# Reading the interface between a minibinder and the toxin MazF

Target, toxin MazF from Lactobacillaceae: MRPMSIYIADIMFDDSIQSKRRPALVVDIYEKYVVVFKITSKYKNKSDNIKQIYYPIKYWKKAGLVKKSYVDVHKTYKVTRGVVFNHPPMGKLELVDVDDLYTFLKNIKKRNK

Starting binder, 79 residues: MLRVAELDGITDEEAEEVFREAMRRASGKDEYIQSFAYGLGEAARLVASLQKRGASEAEIAVVKDFYNTYYLFLKKRLN

In silico complex, binder last:
Amino acid sequence: MRPMSIYIADIMFDDSIQSKRRPALVVDIYEKYVVVFKITSKYKNKSDNIKQIYYPIKYWKKAGLVKKSYVDVHKTYKVTRGVVFNHPPMGKLELVDVDDLYTFLKNIKKRNK
Amino acid sequence: MLRVAELDGITDEEAEEVFREAMRRASGKDEYIQSFAYGLGEAARLVASLQKRGASEAEIAVVKDFYNTYYLFLKKRLN
């Protein structure tokens, strides 16, 4: 229900019928579903192109995450609203990360024009 | 300029005004700013509802913290 909150959600792998429970950052909320970015701690072995679309969360511990984590902004996912909100949130991003993620997203849009 | 609302004792009518004003000011802005404006108004509505239902101070404080985060983000980006 709240942008920039973090929930555990089932997110489908691309081109797969399988899903994995992982942290997800809520960025938009609709009547029947929420729009999320995937959060991952797996950054080190990614290509430079992929690393460009991973936002490094600065205050990840305060946000409720147990490891240094990244917002993967390459695509959004739609998740059923009831599934996400049946559980309390893990946390939310601190304001500095909210501000910096917004700037990060705007910069990515500039590159893709 | 976007005004901060006094959340203690906020009524449903006052929360609706917060919602409408936030969405009005966010009109024409990008999708993220509009999402935050929606979040600000929803947080105000939720505080009003929780107070009427006698929810715990701790639960209300969580929602107030979200409201404040959205307000501070929006203040920088709305007149």
């Amino acid at each position: 229900m709240r942008p920039m909150s973090i929930y555990i959600a089932d997110i489908m792998f691309d081109d797969s019928i399988q899903s994995k429970r992982r942290p997800a950052l809520v960025v938009d909320i609709y009547e029947k579903y929420v729009v999320v970015f995937k959060i991952t701690s797996k950054y080190k072995n990614k290509s430079d192109n992929i690393k460009q679309i991973y936002y490094p969360i600065k205050y990840w511990k305060k946000a409720g995450l147990v490891k240094k984590s990244y917002v993967d902004v390459h695509k959004t996912y739609k998740v059923t609203r009831g599934v996400v909100f049946n559980h309390p949130p893990m946390g939310k991003l601190e304001l500095v990360d909210v501000d910096d993620l917004y700037t990060f997203l705007k910069n990515i849009k500039k590159r893709n024009k | 300029m976007l005004r901060v609302a006094e959340l203690d004792g906020i009524t449903d009518e006052e929360a609706e005004e917060v919602f409408r004003e936030a969405m009005r000011r966010a009109s024409g802005k990008d999708e993220y700013i509009q999402s935050f404006a929606y979040g600000l108004g929803e947080a105000a509505r939720l505080v009003a509802s929780l107070q009427k239902r006698g929810a715990s101070e701790a639960e209300i404080a969580v929602v107030k913290d979200f409201y404040n985060t959205y307000y501070l983000f929006l203040k920088k980006r709305l007149n």

The site on MazF combines a helical face (L95, V98, D99, L101, Y102 and L105), strand residues (M4, S5, V27, D28 and K92) and an N-terminal loop (R2 and P3). The binder meets it with helix 2, the loop leading into that helix, and helix 3. All structures and outcomes described here come from computation, and none from experiment.

Each round makes one or two substitutions in the working design, meaning the best binder so far, and is judged against it. The starting binder is the first working design.

## Helix 3 and the start of helix 2

In round 1, R77->F is predicted to be damaging. On binder helix 3, R77 forms a salt bridge with target D99 and lies against target Y102. With phenylalanine there, the model finds no reliable placement for the binder. An aromatic ring could plausibly still meet Y102, but it cannot pair with a carboxylate, so the lost charge is the likely cause. R77 stays.

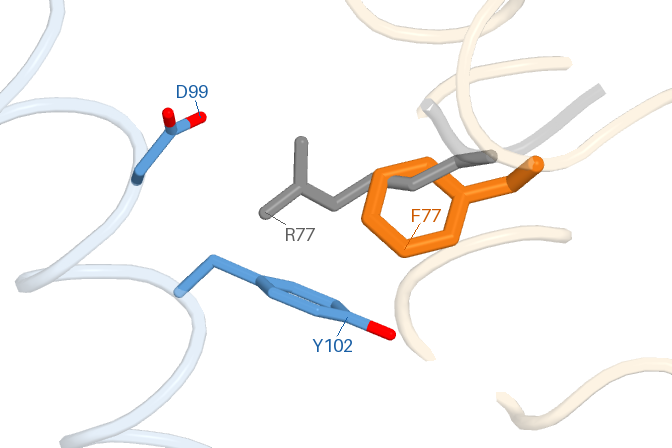
R77->F beside target D99 and Y102, with the old side chain in gray, the new one in orange and target residues in blue. Throughout, dashed lines are the polar contacts of just the one model drawn; the text goes by what most predictions agree on, which may be fewer bonds.

Round 2 tries Y32->D/F66->L, and computed binding goes down. Binder Y32, on helix 2, rests on target Y102 and L105, while F66, on helix 3, covers target S5 and K92. The variant cannot be placed with confidence. Aspartate brings a charge to a largely nonpolar patch and leucine offers less surface than a ring, so either could be responsible.

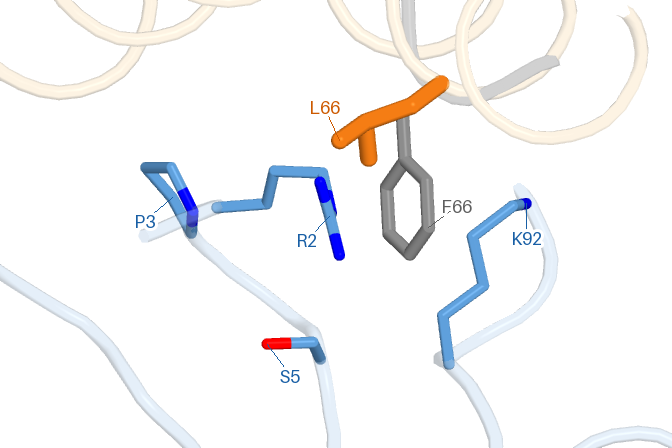
F66->L with target R2, P3, S5 and K92, the variant overlaid on the earlier design's pose.

E31->K/F73->Q, in round 3, is expected to hurt. Binder E31, early in helix 2, pairs with target K109, and F73, on helix 3, sits against target V98 and Y102. One substitution reverses a charge and the other makes a hydrophobic contact polar. The resulting complex is too uncertain to read, and the two effects cannot be separated.

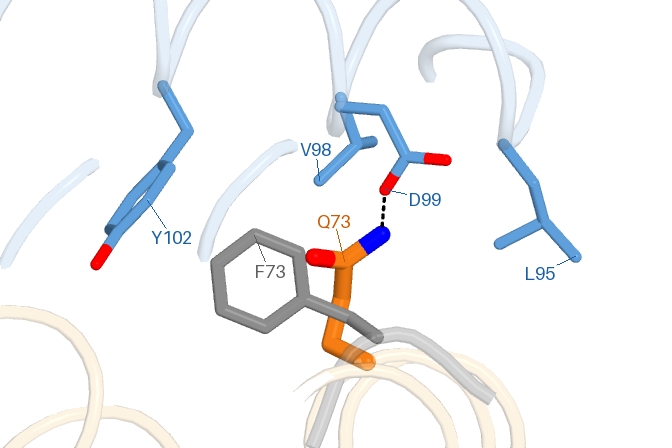
F73->Q among target L95, V98, D99 and Y102.

## The middle of helix 3 and the loop before helix 2

Round 4 makes L72->I, which is predicted to be tolerated, with no clear gain. Binder L72 touches target L95, whereas isoleucine, branched closer to the backbone, keeps no lasting contact. Elsewhere, binder Y32 gains a hydrogen bond to the backbone of target L105, and target R81 pairs with binder E59 while coming close to the like-charged binder R53. These changes may roughly cancel. The working design keeps leucine.

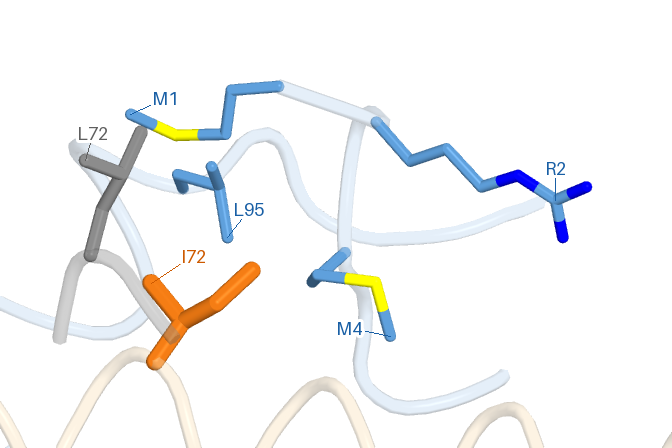
L72->I near target M1, R2, M4 and L95.

With D30->V in round 5, computed binding stays about level. In the binder's loop, D30 lies against target Y102, hydrogen-bonds to it and forms a salt bridge with target K106. Valine holds none of these contacts, and the binder shifts. Binder I33 and F73 leave target Y102, and binder Y32 trades its packing on target L105 for a hydrogen bond to target D99. Binder S35 gains hydrogen bonds to target M1 and R2. The new arrangement seems to compensate without improving matters, so D30 stays.

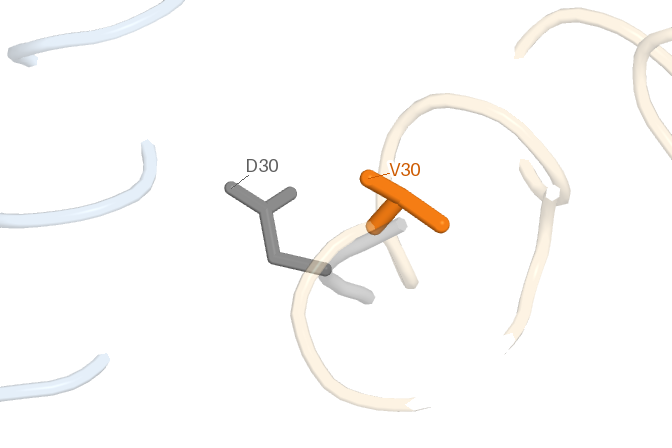
D30->V with the old binder overlaid on the new pose and no target residue near enough to draw.

The round 6 variant, D30->H/L72->R, is predicted to bind worse. Histidine removes the negative charge that faces target K106, and arginine puts a positive one where leucine meets target L95. No dependable structure emerges. Both positions accept a branched nonpolar residue in earlier rounds, which suggests that the trouble lies in what is introduced, though it could be at either position.

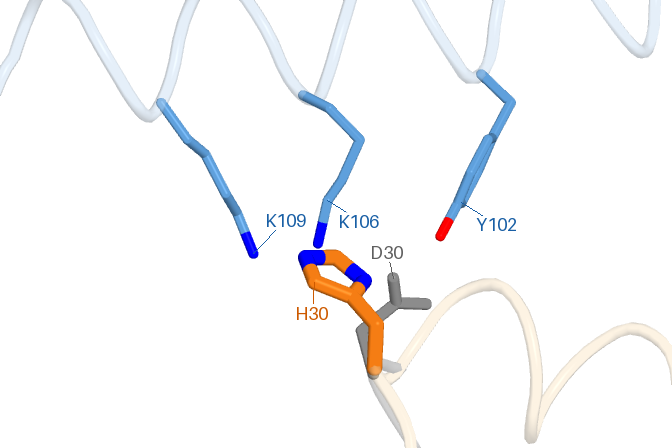
D30->H with target Y102, K106 and K109, the variant overlaid on the earlier design's pose.

In round 7, T69->V is predicted to be tolerated, leaving things much as they are. Binder T69 hydrogen-bonds to target K92. Valine has a similar shape but no hydroxyl, and it settles against target M4 and I6 as the binder moves. Binder Y32 gains a hydrogen bond to the backbone of target L105, binder L46 meets the target's E31, and binder E59 pairs with target R81. The exchange appears to be an even one, and T69 is retained.

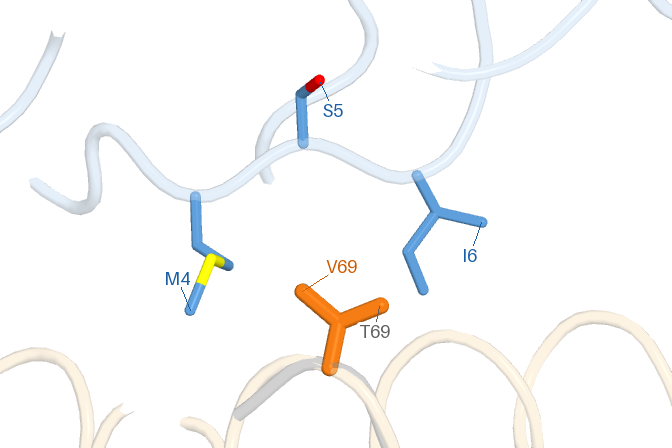
T69->V with target M4, S5 and I6, the old binder overlaid on the new pose.

## Across from the target helix

Computed binding goes down with F73->R in round 8. The binder's phenylalanine lies on target V98 and Y102, while the arginine variant has no trustworthy docked position. Although target D99 is nearby, a charged, flexible side chain appears to be a poor replacement for a ring on this nonpolar surface. That reading also fits round 3, where glutamine occupies the position.

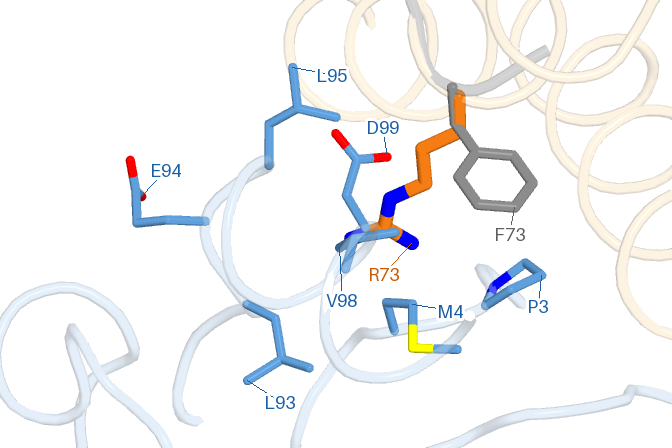
F73->R with target residues including M4, L95, V98 and D99, the variant overlaid on the earlier design's pose.

Round 9 combines Y32->D/F73->R and is expected to hurt. Both binder rings normally touch target Y102, with Y32 also reaching target L105 and F73 reaching target V98. With charges in their place, the model cannot settle on a complex. Since F73->R is unfavorable by itself, this round says little about aspartate at position 32.

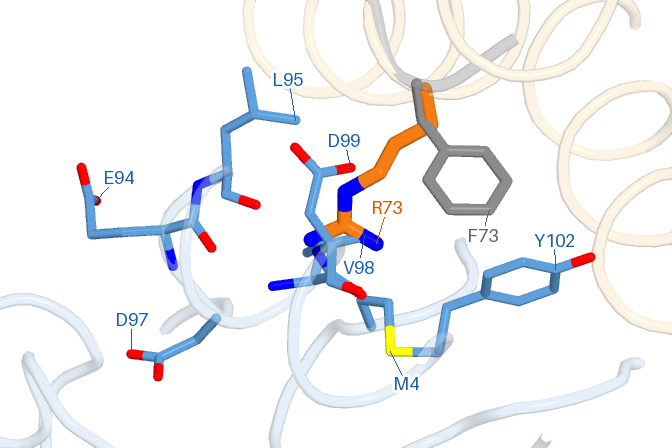
F73->R with target residues including V98, D99 and Y102, the double variant overlaid on the earlier design's pose.

E31->S, in round 10, is predicted to be advantageous. The binder gives up its salt bridge to target K109, and serine only grazes target D28, so the contacts alone do not explain the gain. One possibility is that a small, neutral residue sits more comfortably near the acidic D28. A salt bridge in a modelled structure is not always worth keeping. The working design now carries S31.

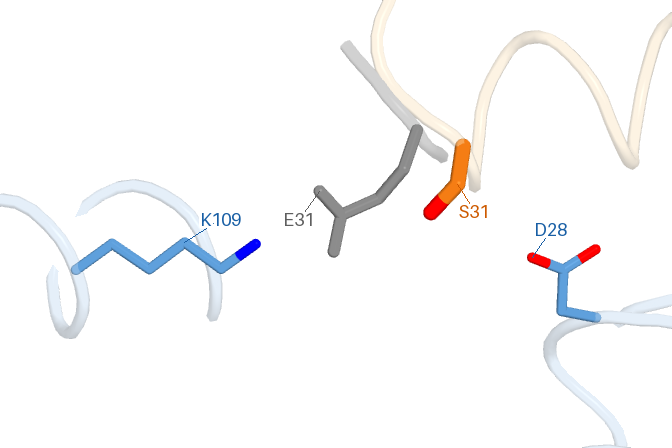
E31->S with target D28 and K109.

## Around the target's N-terminal loop and strands

Round 11 introduces E42->F/F66->Y, and the variant is predicted to bind worse. Binder E42, on helix 2, has no consistent partner, while F66 now lies against target R2, S5 and K92. The variant's placement is unreliable. The added hydroxyl may fit poorly at position 66, or a bulky ring may be unwelcome at 42, but the pair cannot tell us which.

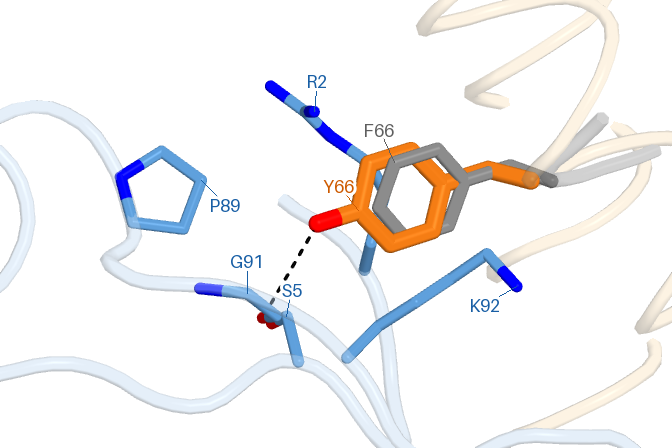
F66->Y among target R2, S5, P89, G91 and K92.

For Y70->M in round 12, computed binding goes down. On binder helix 3, Y70 rests on target R2 and P3 and hydrogen-bonds to the P3 backbone. The methionine variant yields no convincing complex. Methionine has neither the flat ring nor the hydroxyl, and the loss of one or both probably loosens the hold on this loop.

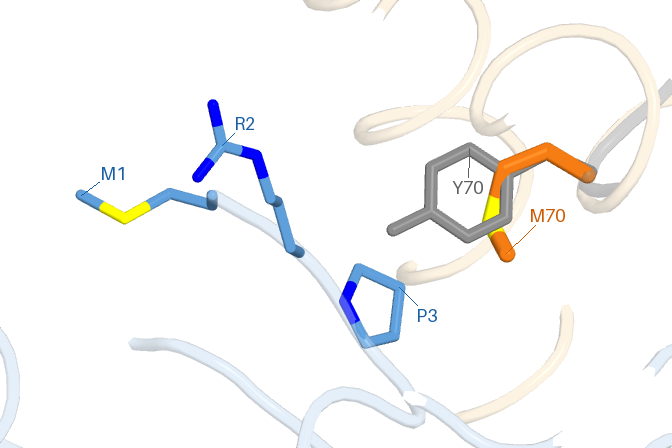
Y70->M with target M1, R2 and P3, the variant overlaid on the earlier design's pose.

In round 13, S31->H/E42->M is predicted to be damaging. Binder S31 only brushes target D28 and E42 makes no persistent contact, so there is little to lose, yet the variant cannot be confidently docked. The contacts offer no explanation. Histidine's bulk or the loss of glutamate's charge might matter, and neither substitution is kept.

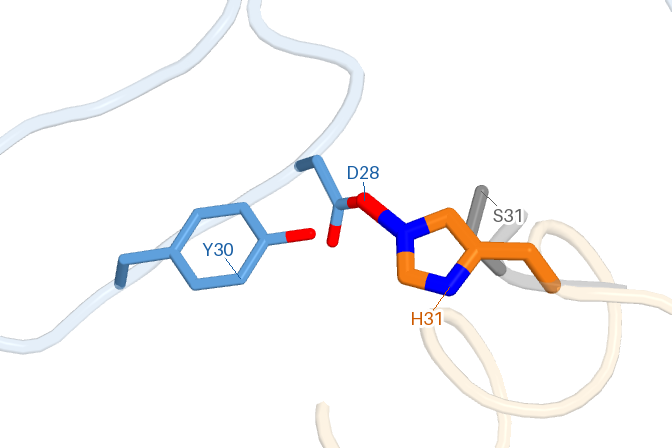
S31->H beside target D28 and Y30.

Round 14 makes Y32->F/L46->D, both on helix 2, and computed binding goes up sharply. Binder F32 keeps tyrosine's contacts with target Y102 and L105 and adds target V27 and F37, perhaps because a ring without a hydroxyl is easier to bury. Binder L46 scarcely reaches target R2, but D46 forms a salt bridge with it. Binder V63 also comes against R2 as Y70 leaves it, and binder S35 loses a hydrogen bond to target D28.

Both substitutions make chemical sense, but neither is tested alone, so the credit belongs to the pair. Both enter the working design.

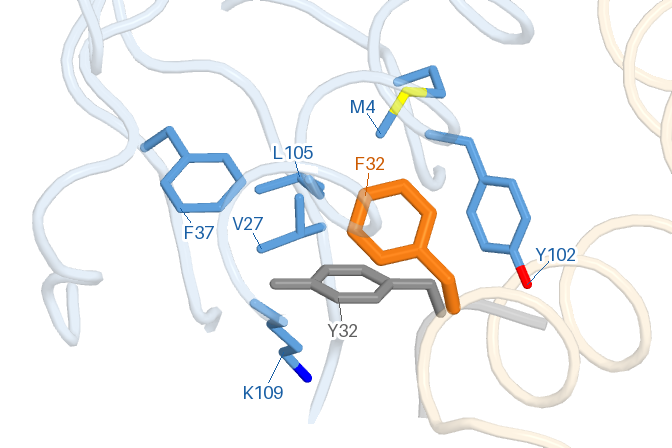
Y32->F among target M4, V27, F37, Y102, L105 and K109.

E42->D/D65->S, in round 15, is predicted to bind far worse. Binder E42 at this point just grazes target R2, and the shorter D42 forms a salt bridge with it. On helix 3, binder D65 lies against target K92 and pairs with its charge, but also sits near the like-charged target E94. Serine replaces all of this with a hydrogen bond to K92. These reasonable-looking contacts do not account for so large a drop. The pair is set aside.

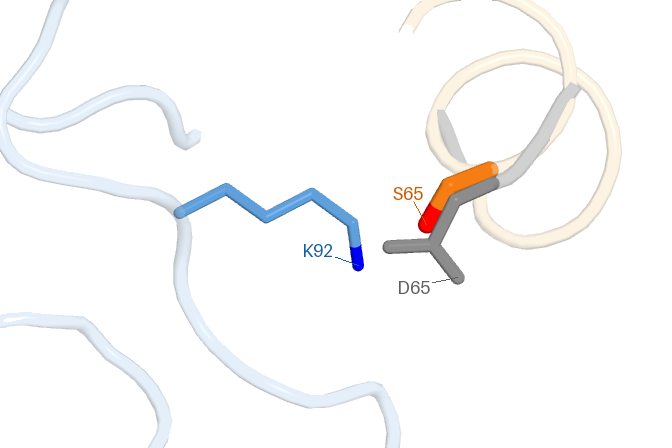
D65->S beside target K92.

Round 16 tries F36->M/D65->S, which is expected to help. On binder helix 2, F36 touches target P3, M4 and V98, and methionine keeps the latter two. Nearby, binder F32 gains target V98 and lets go of target V27 and F37, as though the flexible methionine allows the patch to repack. Binder S65 again hydrogen-bonds to target K92, giving up a salt bridge but possibly easing repulsion from target E94. Both substitutions are carried forward.

Because D65->S appears both here and in round 15, suspicion for that earlier drop falls on E42->D. This remains an inference, since F36->M could be masking a cost of the serine.

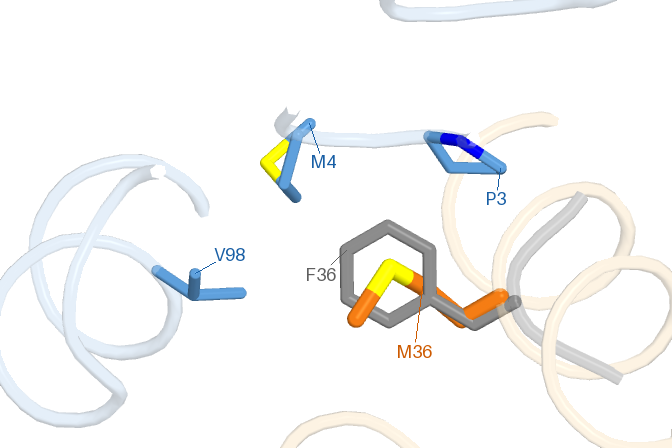
F36->M with target P3, M4 and V98.

## The C-terminal end of helix 3

In round 17, K76->Y is predicted to be tolerated, with little change either way. Binder K76 forms a salt bridge with target D99, and tyrosine finds no stable partner. Binder R77 also pairs with D99, which may make the lysine dispensable. Set beside round 1, this suggests that two salt bridges to the same residue need not matter equally. The working design keeps K76.

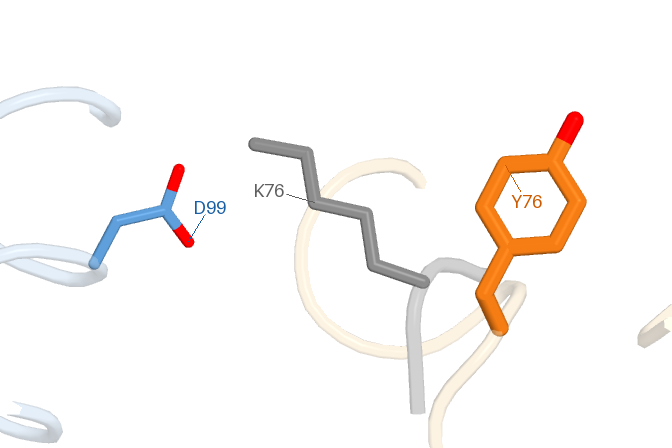
K76->Y beside target D99.

## The interface as a whole

The best design of the series is the round 16 variant, which carries E31->S/Y32->F/F36->M/L46->D/D65->S. It is predicted to bind far better than the starting binder, and its interface is modelled with confidence.

Its sequence: MLRVAELDGITDEEAEEVFREAMRRASGKDSFIQSMAYGLGEAARDVASLQKRGASEAEIAVVKSFYNTYYLFLKKRLN

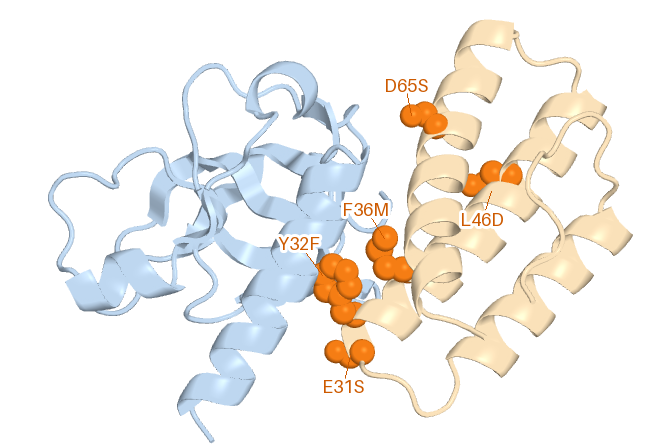
The whole final complex, with the target in pale blue, the binder in pale orange and side chains that differ from the start as orange spheres.

The predictions favor a nonpolar center over target M4, V98, Y102 and L105, supplied by binder F32, I33, M36 and F73. The clearest case is position 73, where every variant that replaces the ring with a polar or charged side chain fares worse. Aspartate at 32 and arginine at 72 also look best avoided, though each appears only alongside another substitution.

Around that center, the predictions favor side chains matched to particular partners. Binder R77 supplies a positive charge for target D99, and Y70 supplies a ring and a hydrogen bond for target P3. Binder F66 spans target R2, S5 and K92, and an acidic residue at binder position 46 meets R2. Small polar residues complete the interface, with binder S35 bonding to the backbone of target V27, and binder S65 and T69 to target K92. Serine is preferred over glutamate at binder position 31.

Binder positions 30, 69, 72 and 76 each accept at least one replacement with little predicted effect. Glutamate remains the safer choice at binder position 42: it makes almost no contact, yet every pair of substitutions that alters it is predicted to bind worse.